Biochemist: What is the target, and where does the binder sit?

Structural biologist: It is a lipoprotein from Pseudomonadota, or possibly one domain of it. The site is mostly loops, with some helix and strand residues.

Biochemist: The target sequence is: MKTVSAFIATAALAALAGYSNIAAAATPAKVSDGVLTTPAGMTLYTFDNDAAGSGKSACNGPCATNWPPLQAEEGDQPSGDYSIVKRDDGKKQWAYKGKPLYQWANDKKPGDKTGDGVKNVWHAAKP

The starting 67-residue minibinder is: SEEERQRRVEPIEREIARLRGISNTHVQRDYALEERGGDPRILRILDRRISALNRIVNALQRIAAAQ

Here is the predicted structure of the unmutated complex.
Amino acid sequence: MKTVSAFIATAALAALAGYSNIAAAATPAKVSDGVLTTPAGMTLYTFDNDAAGSGKSACNGPCATNWPPLQAEEGDQPSGDYSIVKRDDGKKQWAYKGKPLYQWANDKKPGDKTGDGVKNVWHAAKP
Amino acid sequence: SEEERQRRVEPIEREIARLRGISNTHVQRDYALEERGGDPRILRILDRRISALNRIVNALQRIAAAQ
């Protein structure tokens, strides 16, 4: 039974490769038509009153009902330009280049950008 | 000198933070009122204040960057 130790080492390497693939696949957004979107194609937005890199979101309560945060799940890890901030309610939110990301409740289908320019403080997120 | 530049920039950054606080208060109040079907004249006033504060912050950011 000489192969058990070699098999364990192979499984460990596969686990490391799987971990690396999971971290790389944890990107919460893609670029579509010059803006960041969810994988499903729903446009993502930034809020001018969120200071980049502050680790905070200023859009809470009814604001967040209109602009749902791009929620990060337990176990999600920062990757590249994407980081995670903790919201006032304890939930986690993705950020891009230090700016928290949101959807817009009034966008109805992939490719909608109806939140761009709202109140002059909401903008479609650009890479 | 970098110390002299920071002395010029610090009060600008402090004012930016103050104005963002005021803007955030208006944004929160706007959405809370909108959720309740609030008076559209009040919502327009809040929207104008938010937009005006954003223009001031953008100008201050440009001034700070030019230091």

Structural biologist: Its two helices both meet the target. All structures and binding effects here are computed, so they are plausible estimates rather than measurements.

Biochemist: Binder Val27, in helix 1, rests against target Phe47. Could Val27→Phe cost the binder some grip?

Structural biologist: Yes, the predicted grip loosens greatly. No reliable bound arrangement emerges; the ring is probably too large for the space valine fills.

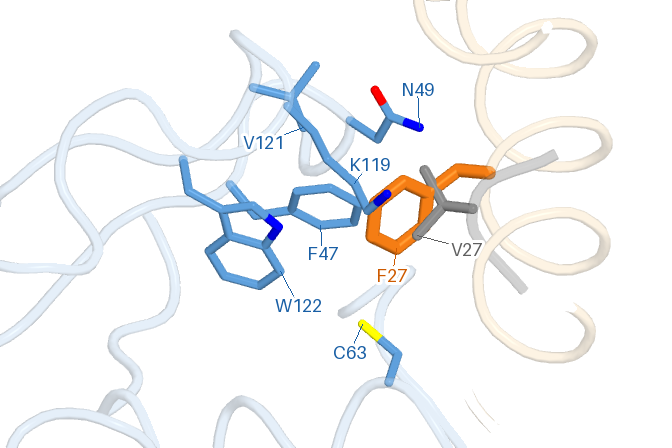
Val27→Phe is shown with the old side chain gray, the new one orange, and target residues, including Phe47 and Trp122, blue. Only one of the repeated predictions is pictured each time, with dashes for its possible hydrogen bonds; the text goes by what most predictions agree on, which may be fewer bonds.

Biochemist: Binder Asn54, in helix 2, hydrogen-bonds to the target's Asn120 backbone and touches Val121. What's the verdict on Asn54→Gln?

Structural biologist: Favorable: much stronger predicted binding, so this becomes the parent for subsequent mutants. Glutamine contacts target Asp48, Asn120 and Val121, hydrogen-bonding to Asp48. Its extra methylene likely lets it span both loops.

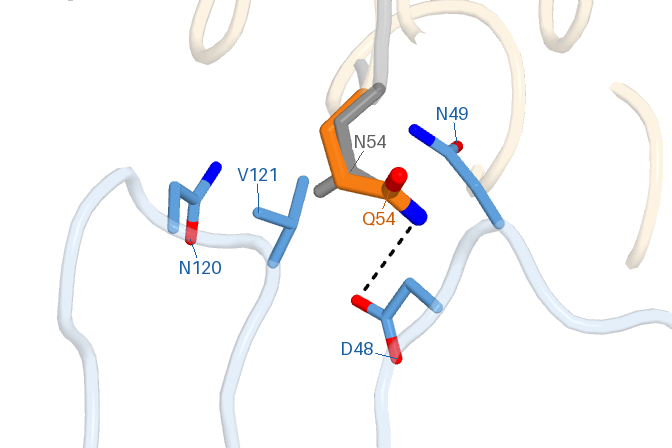
Asn54→Gln is shown with target Asp48, Asn120 and Val121.

Biochemist: Binder Ser23, in helix 1, hydrogen-bonds to target Asn49. Is Ser23→His expected to increase affinity?

Structural biologist: No, a large decrease is expected. The binder's placement becomes uncertain, perhaps because imidazole cannot fit where the small hydroxyl does.

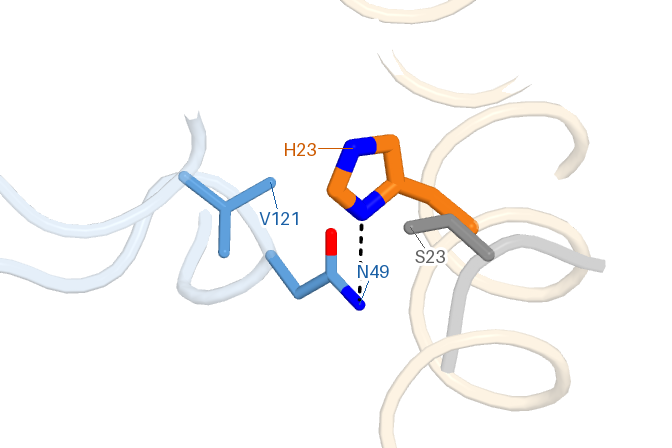
Ser23→His is shown with target Asn49 and Val121.

Biochemist: In binder helix 2, Asp47 forms a salt bridge with target Lys119, while Ile63 has no lasting contact. Does Asp47→Glu + Ile63→Leu improve on the parent?

Structural biologist: No, it's a predicted step backward. Glutamate keeps the bridge and leucine stays off the target, so the contacts don't explain the loss, and neither mutation can be singled out.

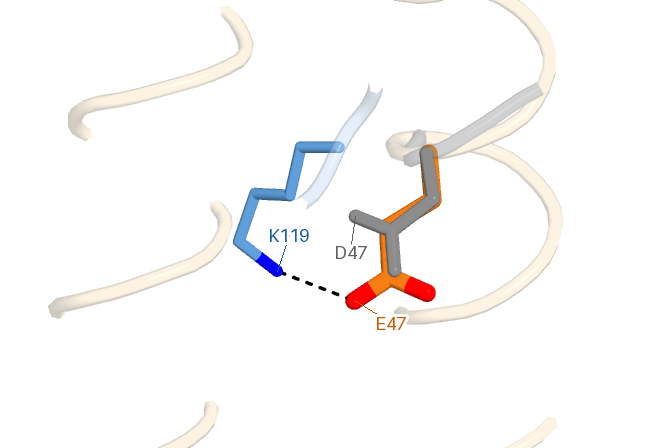
Asp47→Glu is shown with target Lys119.

Biochemist: Could Asp47→Arg, at that same salt bridge, loosen the grip?

Structural biologist: Yes, the modelled grip is far weaker, with no dependable complex. A positive side chain presumably repels target Lys119, which aspartate attracts.

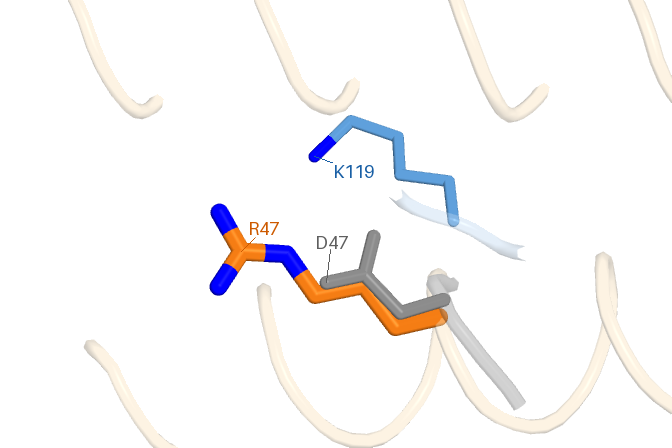
Asp47→Arg is shown with target Lys119.

Biochemist: And the verdict on Asp47→Tyr, giving that lysine a neutral neighbor?

Structural biologist: Unfavorable: much weaker computed binding, without a settled placement. Tyrosine cannot form the salt bridge, and its bulk may add to the cost.

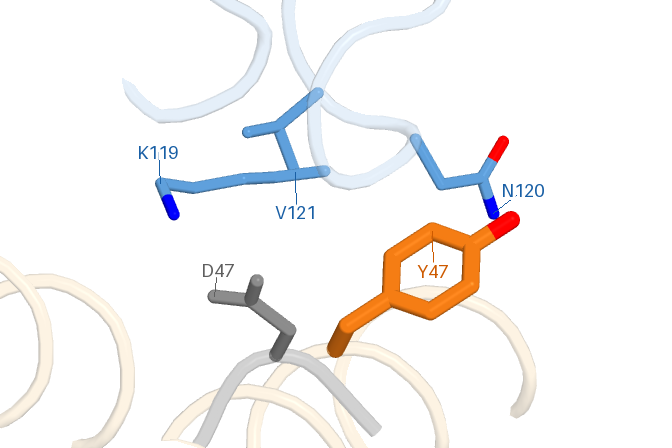
Asp47→Tyr is overlaid on the parent's pose beside target Lys119, Asn120 and Val121.

Biochemist: Binder Arg20 and Asn24, in helix 1, both touch target Asn49, and the arginine hydrogen-bonds to the target's Asp48 backbone. Should Arg20→Trp + Asn24→Met raise affinity?

Structural biologist: No, a steep fall is expected, and the binding geometry is unclear. Two hydrophobic replacements may suit this polar loop poorly, though their effects can't be separated.

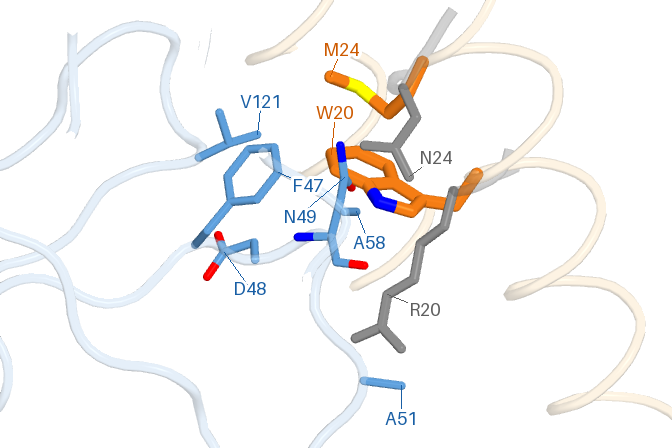
Arg20→Trp + Asn24→Met is overlaid on the parent's pose near target Phe47, Asp48, Asn49 and Ala58.

Biochemist: Binder Tyr31, in helix 1, nestles among target Pro62, Cys63, Asn66, Trp67 and Lys119, hydrogen-bonding to Trp67. Is Tyr31→Glu an improvement?

Structural biologist: No, it's predicted to bind less well. Glutamate still touches Pro62 and Cys63, hydrogen-bonds to Asn66 and forms a salt bridge with Lys119, but loses Trp67. Those polar links apparently cannot replace the ring's packing.

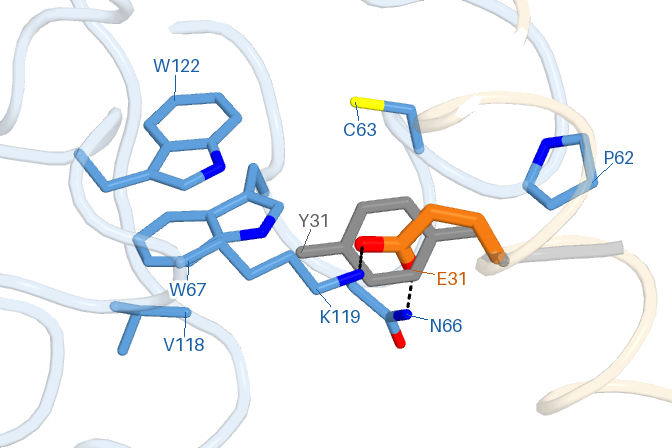
Tyr31→Glu is shown with target Pro62, Cys63, Asn66, Trp67 and Lys119.

Biochemist: Back to binder Arg20, against target Asp48 and Asn49. Could Arg20→Leu alone cost some grip?

Structural biologist: Yes, a great deal in the prediction, which offers no trustworthy bound structure. Leucine, being shorter and nonpolar, cannot supply arginine's hydrogen bond to the backbone, which probably matters here.

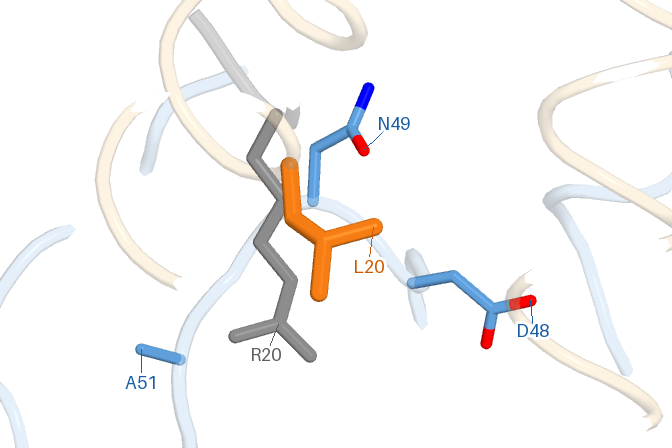
Arg20→Leu is overlaid on the parent's pose beside target Asp48, Asn49 and Ala51.

Biochemist: Binder Asp30, in helix 1, also forms a salt bridge with target Lys119. What's the verdict on Asp30→Phe?

Structural biologist: Favorable: stronger predicted binding, making this the new parent. The ring lies against Lys119, plausibly covering its hydrocarbon stem while binder Asp47 still pairs with its charge.

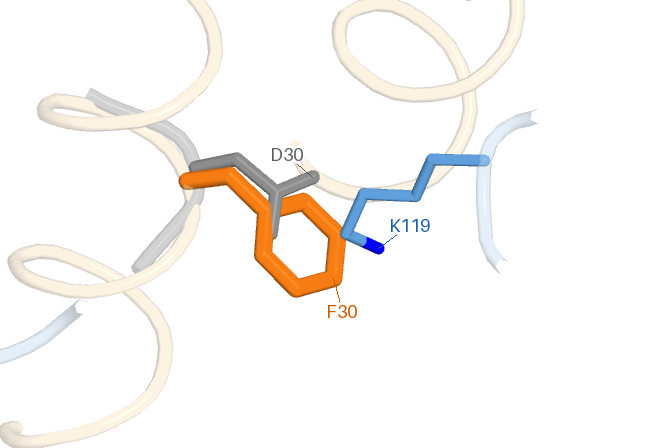
Asp30→Phe is shown with target Lys119.

Biochemist: In this parent, binder Tyr31 keeps its contacts, including the hydrogen bond to target Trp67. Is Tyr31→Glu expected to increase affinity here?

Structural biologist: No, a large decrease is expected. Glutamate makes the same contacts as before, but binder Asp47 now loses its bridge to target Lys119. The two carboxylates may compete for one lysine, compounding the loss of the ring.

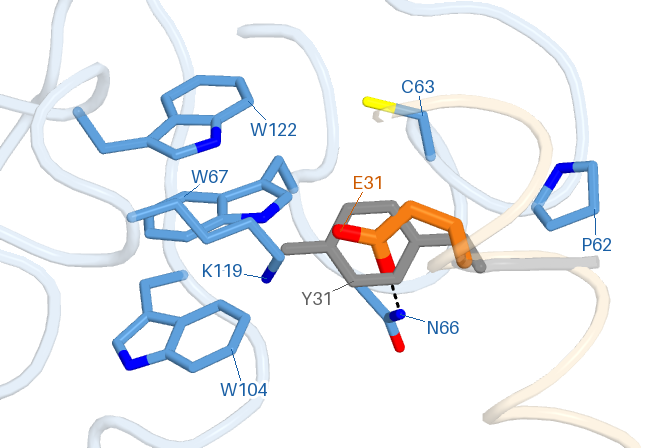
Tyr31→Glu is shown with target Pro62, Asn66, Trp67, Trp104 and Lys119.

Biochemist: Binder Glu34, in helix 1, grazes target Asn66, and binder Arg55, in helix 2, grazes target Asn120. Does Glu34→Asp + Arg55→Met beat the parent?

Structural biologist: No, it's predicted to be on par, so the parent stays. Aspartate makes no persistent contact and methionine only brushes Asn120, suggesting that little is lost or gained at these edges.

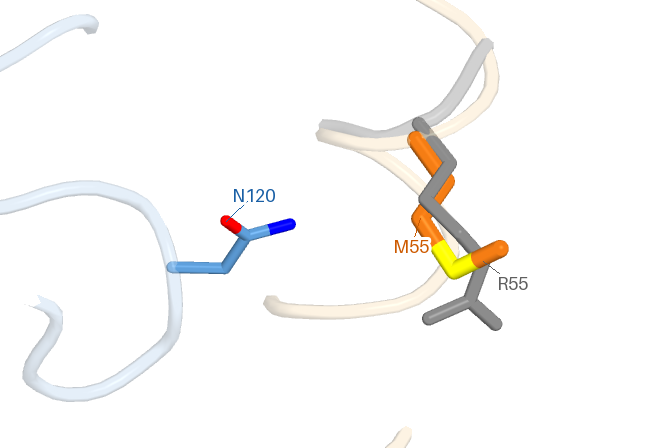
Arg55→Met is shown with target Asn120.

Biochemist: Binder Glu35, in helix 1, leans on target Pro62, while binder Arg55 still skims target Asn120. Could Glu35→Ala + Arg55→Asp weaken the grip?

Structural biologist: No, the modelled grip tightens, and both mutations join the parent. Alanine gives up Pro62, but Asp55 hydrogen-bonds to Asn120, and binder Ser51 gains a backbone hydrogen bond to it too. Those bonds may explain the gain, though neither mutation is assessed alone.

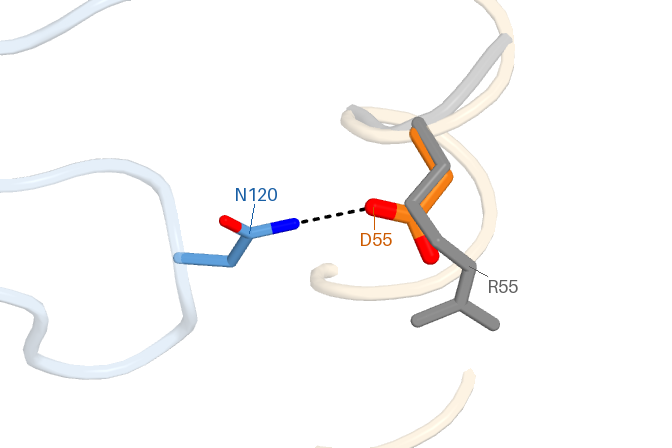
Arg55→Asp is shown with target Asn120.

Biochemist: Binder Phe30 lies against target Lys119, while binder Arg48, in helix 2, has no stable contact. What's the verdict on Phe30→Tyr + Arg48→Ile?

Structural biologist: Indifferent: no real predicted change, so neither is kept. Tyrosine preserves the packing and adds a hydrogen bond to Lys119, while isoleucine stays clear of the target. The ring seems to be what counts.

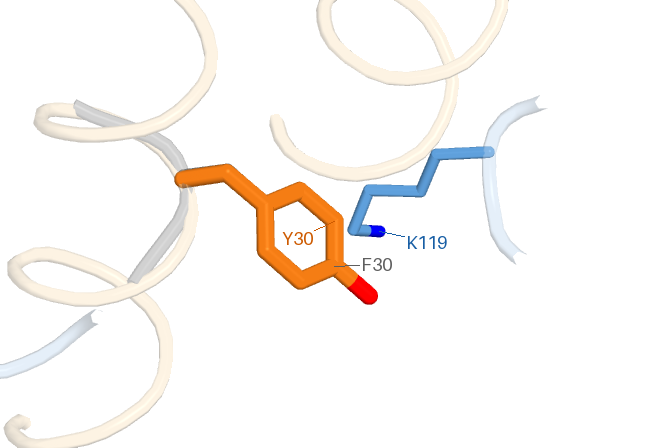
Phe30→Tyr is shown with target Lys119.

Biochemist: Binder Ile50, in helix 2, sits against target Lys119 and Val121. Should Ile50→Leu increase affinity?

Structural biologist: No, a sharp drop is expected. Leucine keeps Lys119 but loses Val121. Binder Ser51 and Asp55 also lose their hydrogen bonds to target Asn120, and binder Asn24 loses contact with target Phe47. Moving the side chain's branch point may shift how the whole binder sits.

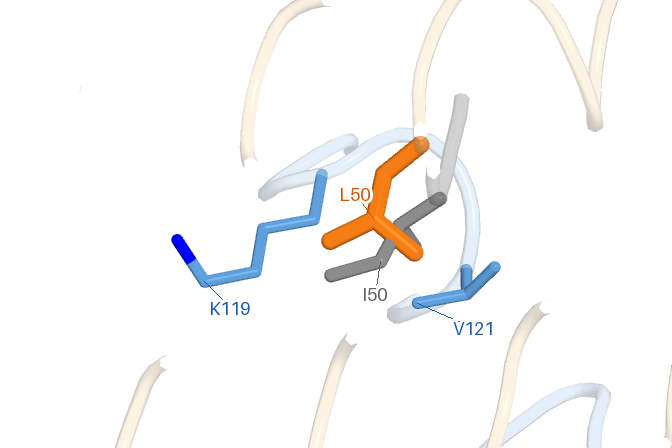
Ile50→Leu is shown with target Lys119 and Val121.

Biochemist: At that same spot against target Lys119 and Val121, is Ile50→Val an improvement?

Structural biologist: No, it's computed to be about level, and isoleucine stays. Valine keeps Val121 but loses Lys119, while binder Gln28 gains a hydrogen bond to the target's Ala58 backbone. Valine and isoleucine both branch at the beta carbon, which likely preserves the fit against Val121.

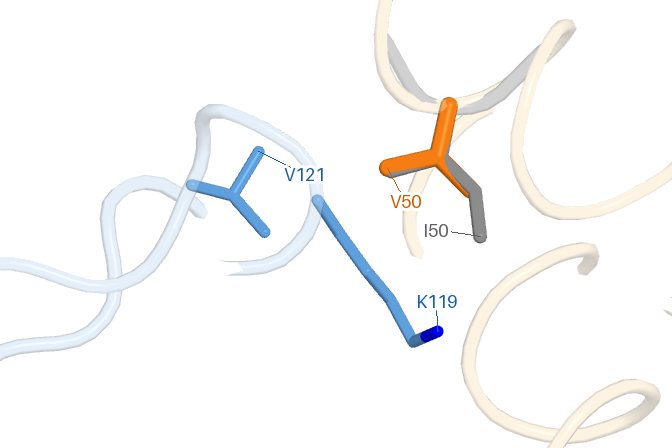
Ile50→Val is shown with target Lys119 and Val121.

Biochemist: Which design ranks best overall?

Structural biologist: The one carrying Asp30→Phe + Glu35→Ala + Asn54→Gln + Arg55→Asp. It is predicted to bind far better than the start, with a confidently modelled interface.

Its sequence is: SEEERQRRVEPIEREIARLRGISNTHVQRFYALEARGGDPRILRILDRRISALQDIVNALQRIAAAQ

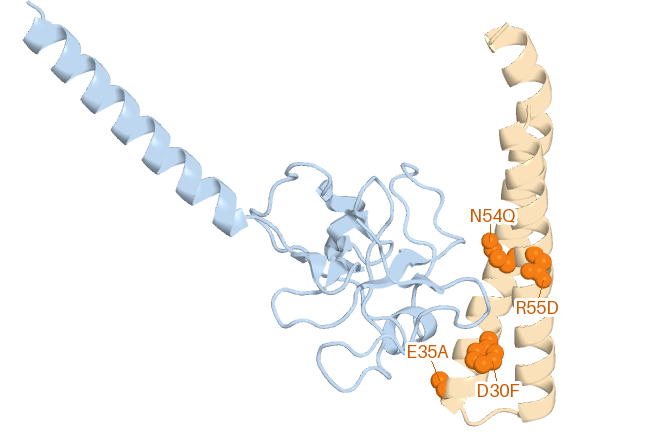
The final complex has the target pale blue, the binder pale orange, and side chains that differ from the start as orange spheres.

Biochemist: So what does this target want from a binder?

Structural biologist: On binder helix 1, the predictions favor hydrogen-bonding Arg20 and small, polar Ser23 along the target's Asp48–Asn49 loop, and compact Val27 against target Phe47. They also favor an aromatic ring at 30 against target Lys119, and Tyr31 reaching target Trp67.

On helix 2, they favor Asp47 to pair with target Lys119, a beta-branched residue at 50 against target Val121, and Gln54 to reach target Asp48. Asp55 beside target Asn120 is favored too, at least alongside binder Ala35.

They argue against bulky rings at binder positions 23 and 27, leucine at 20 or 50, glutamate at 31, and giving up the negative charge at 47.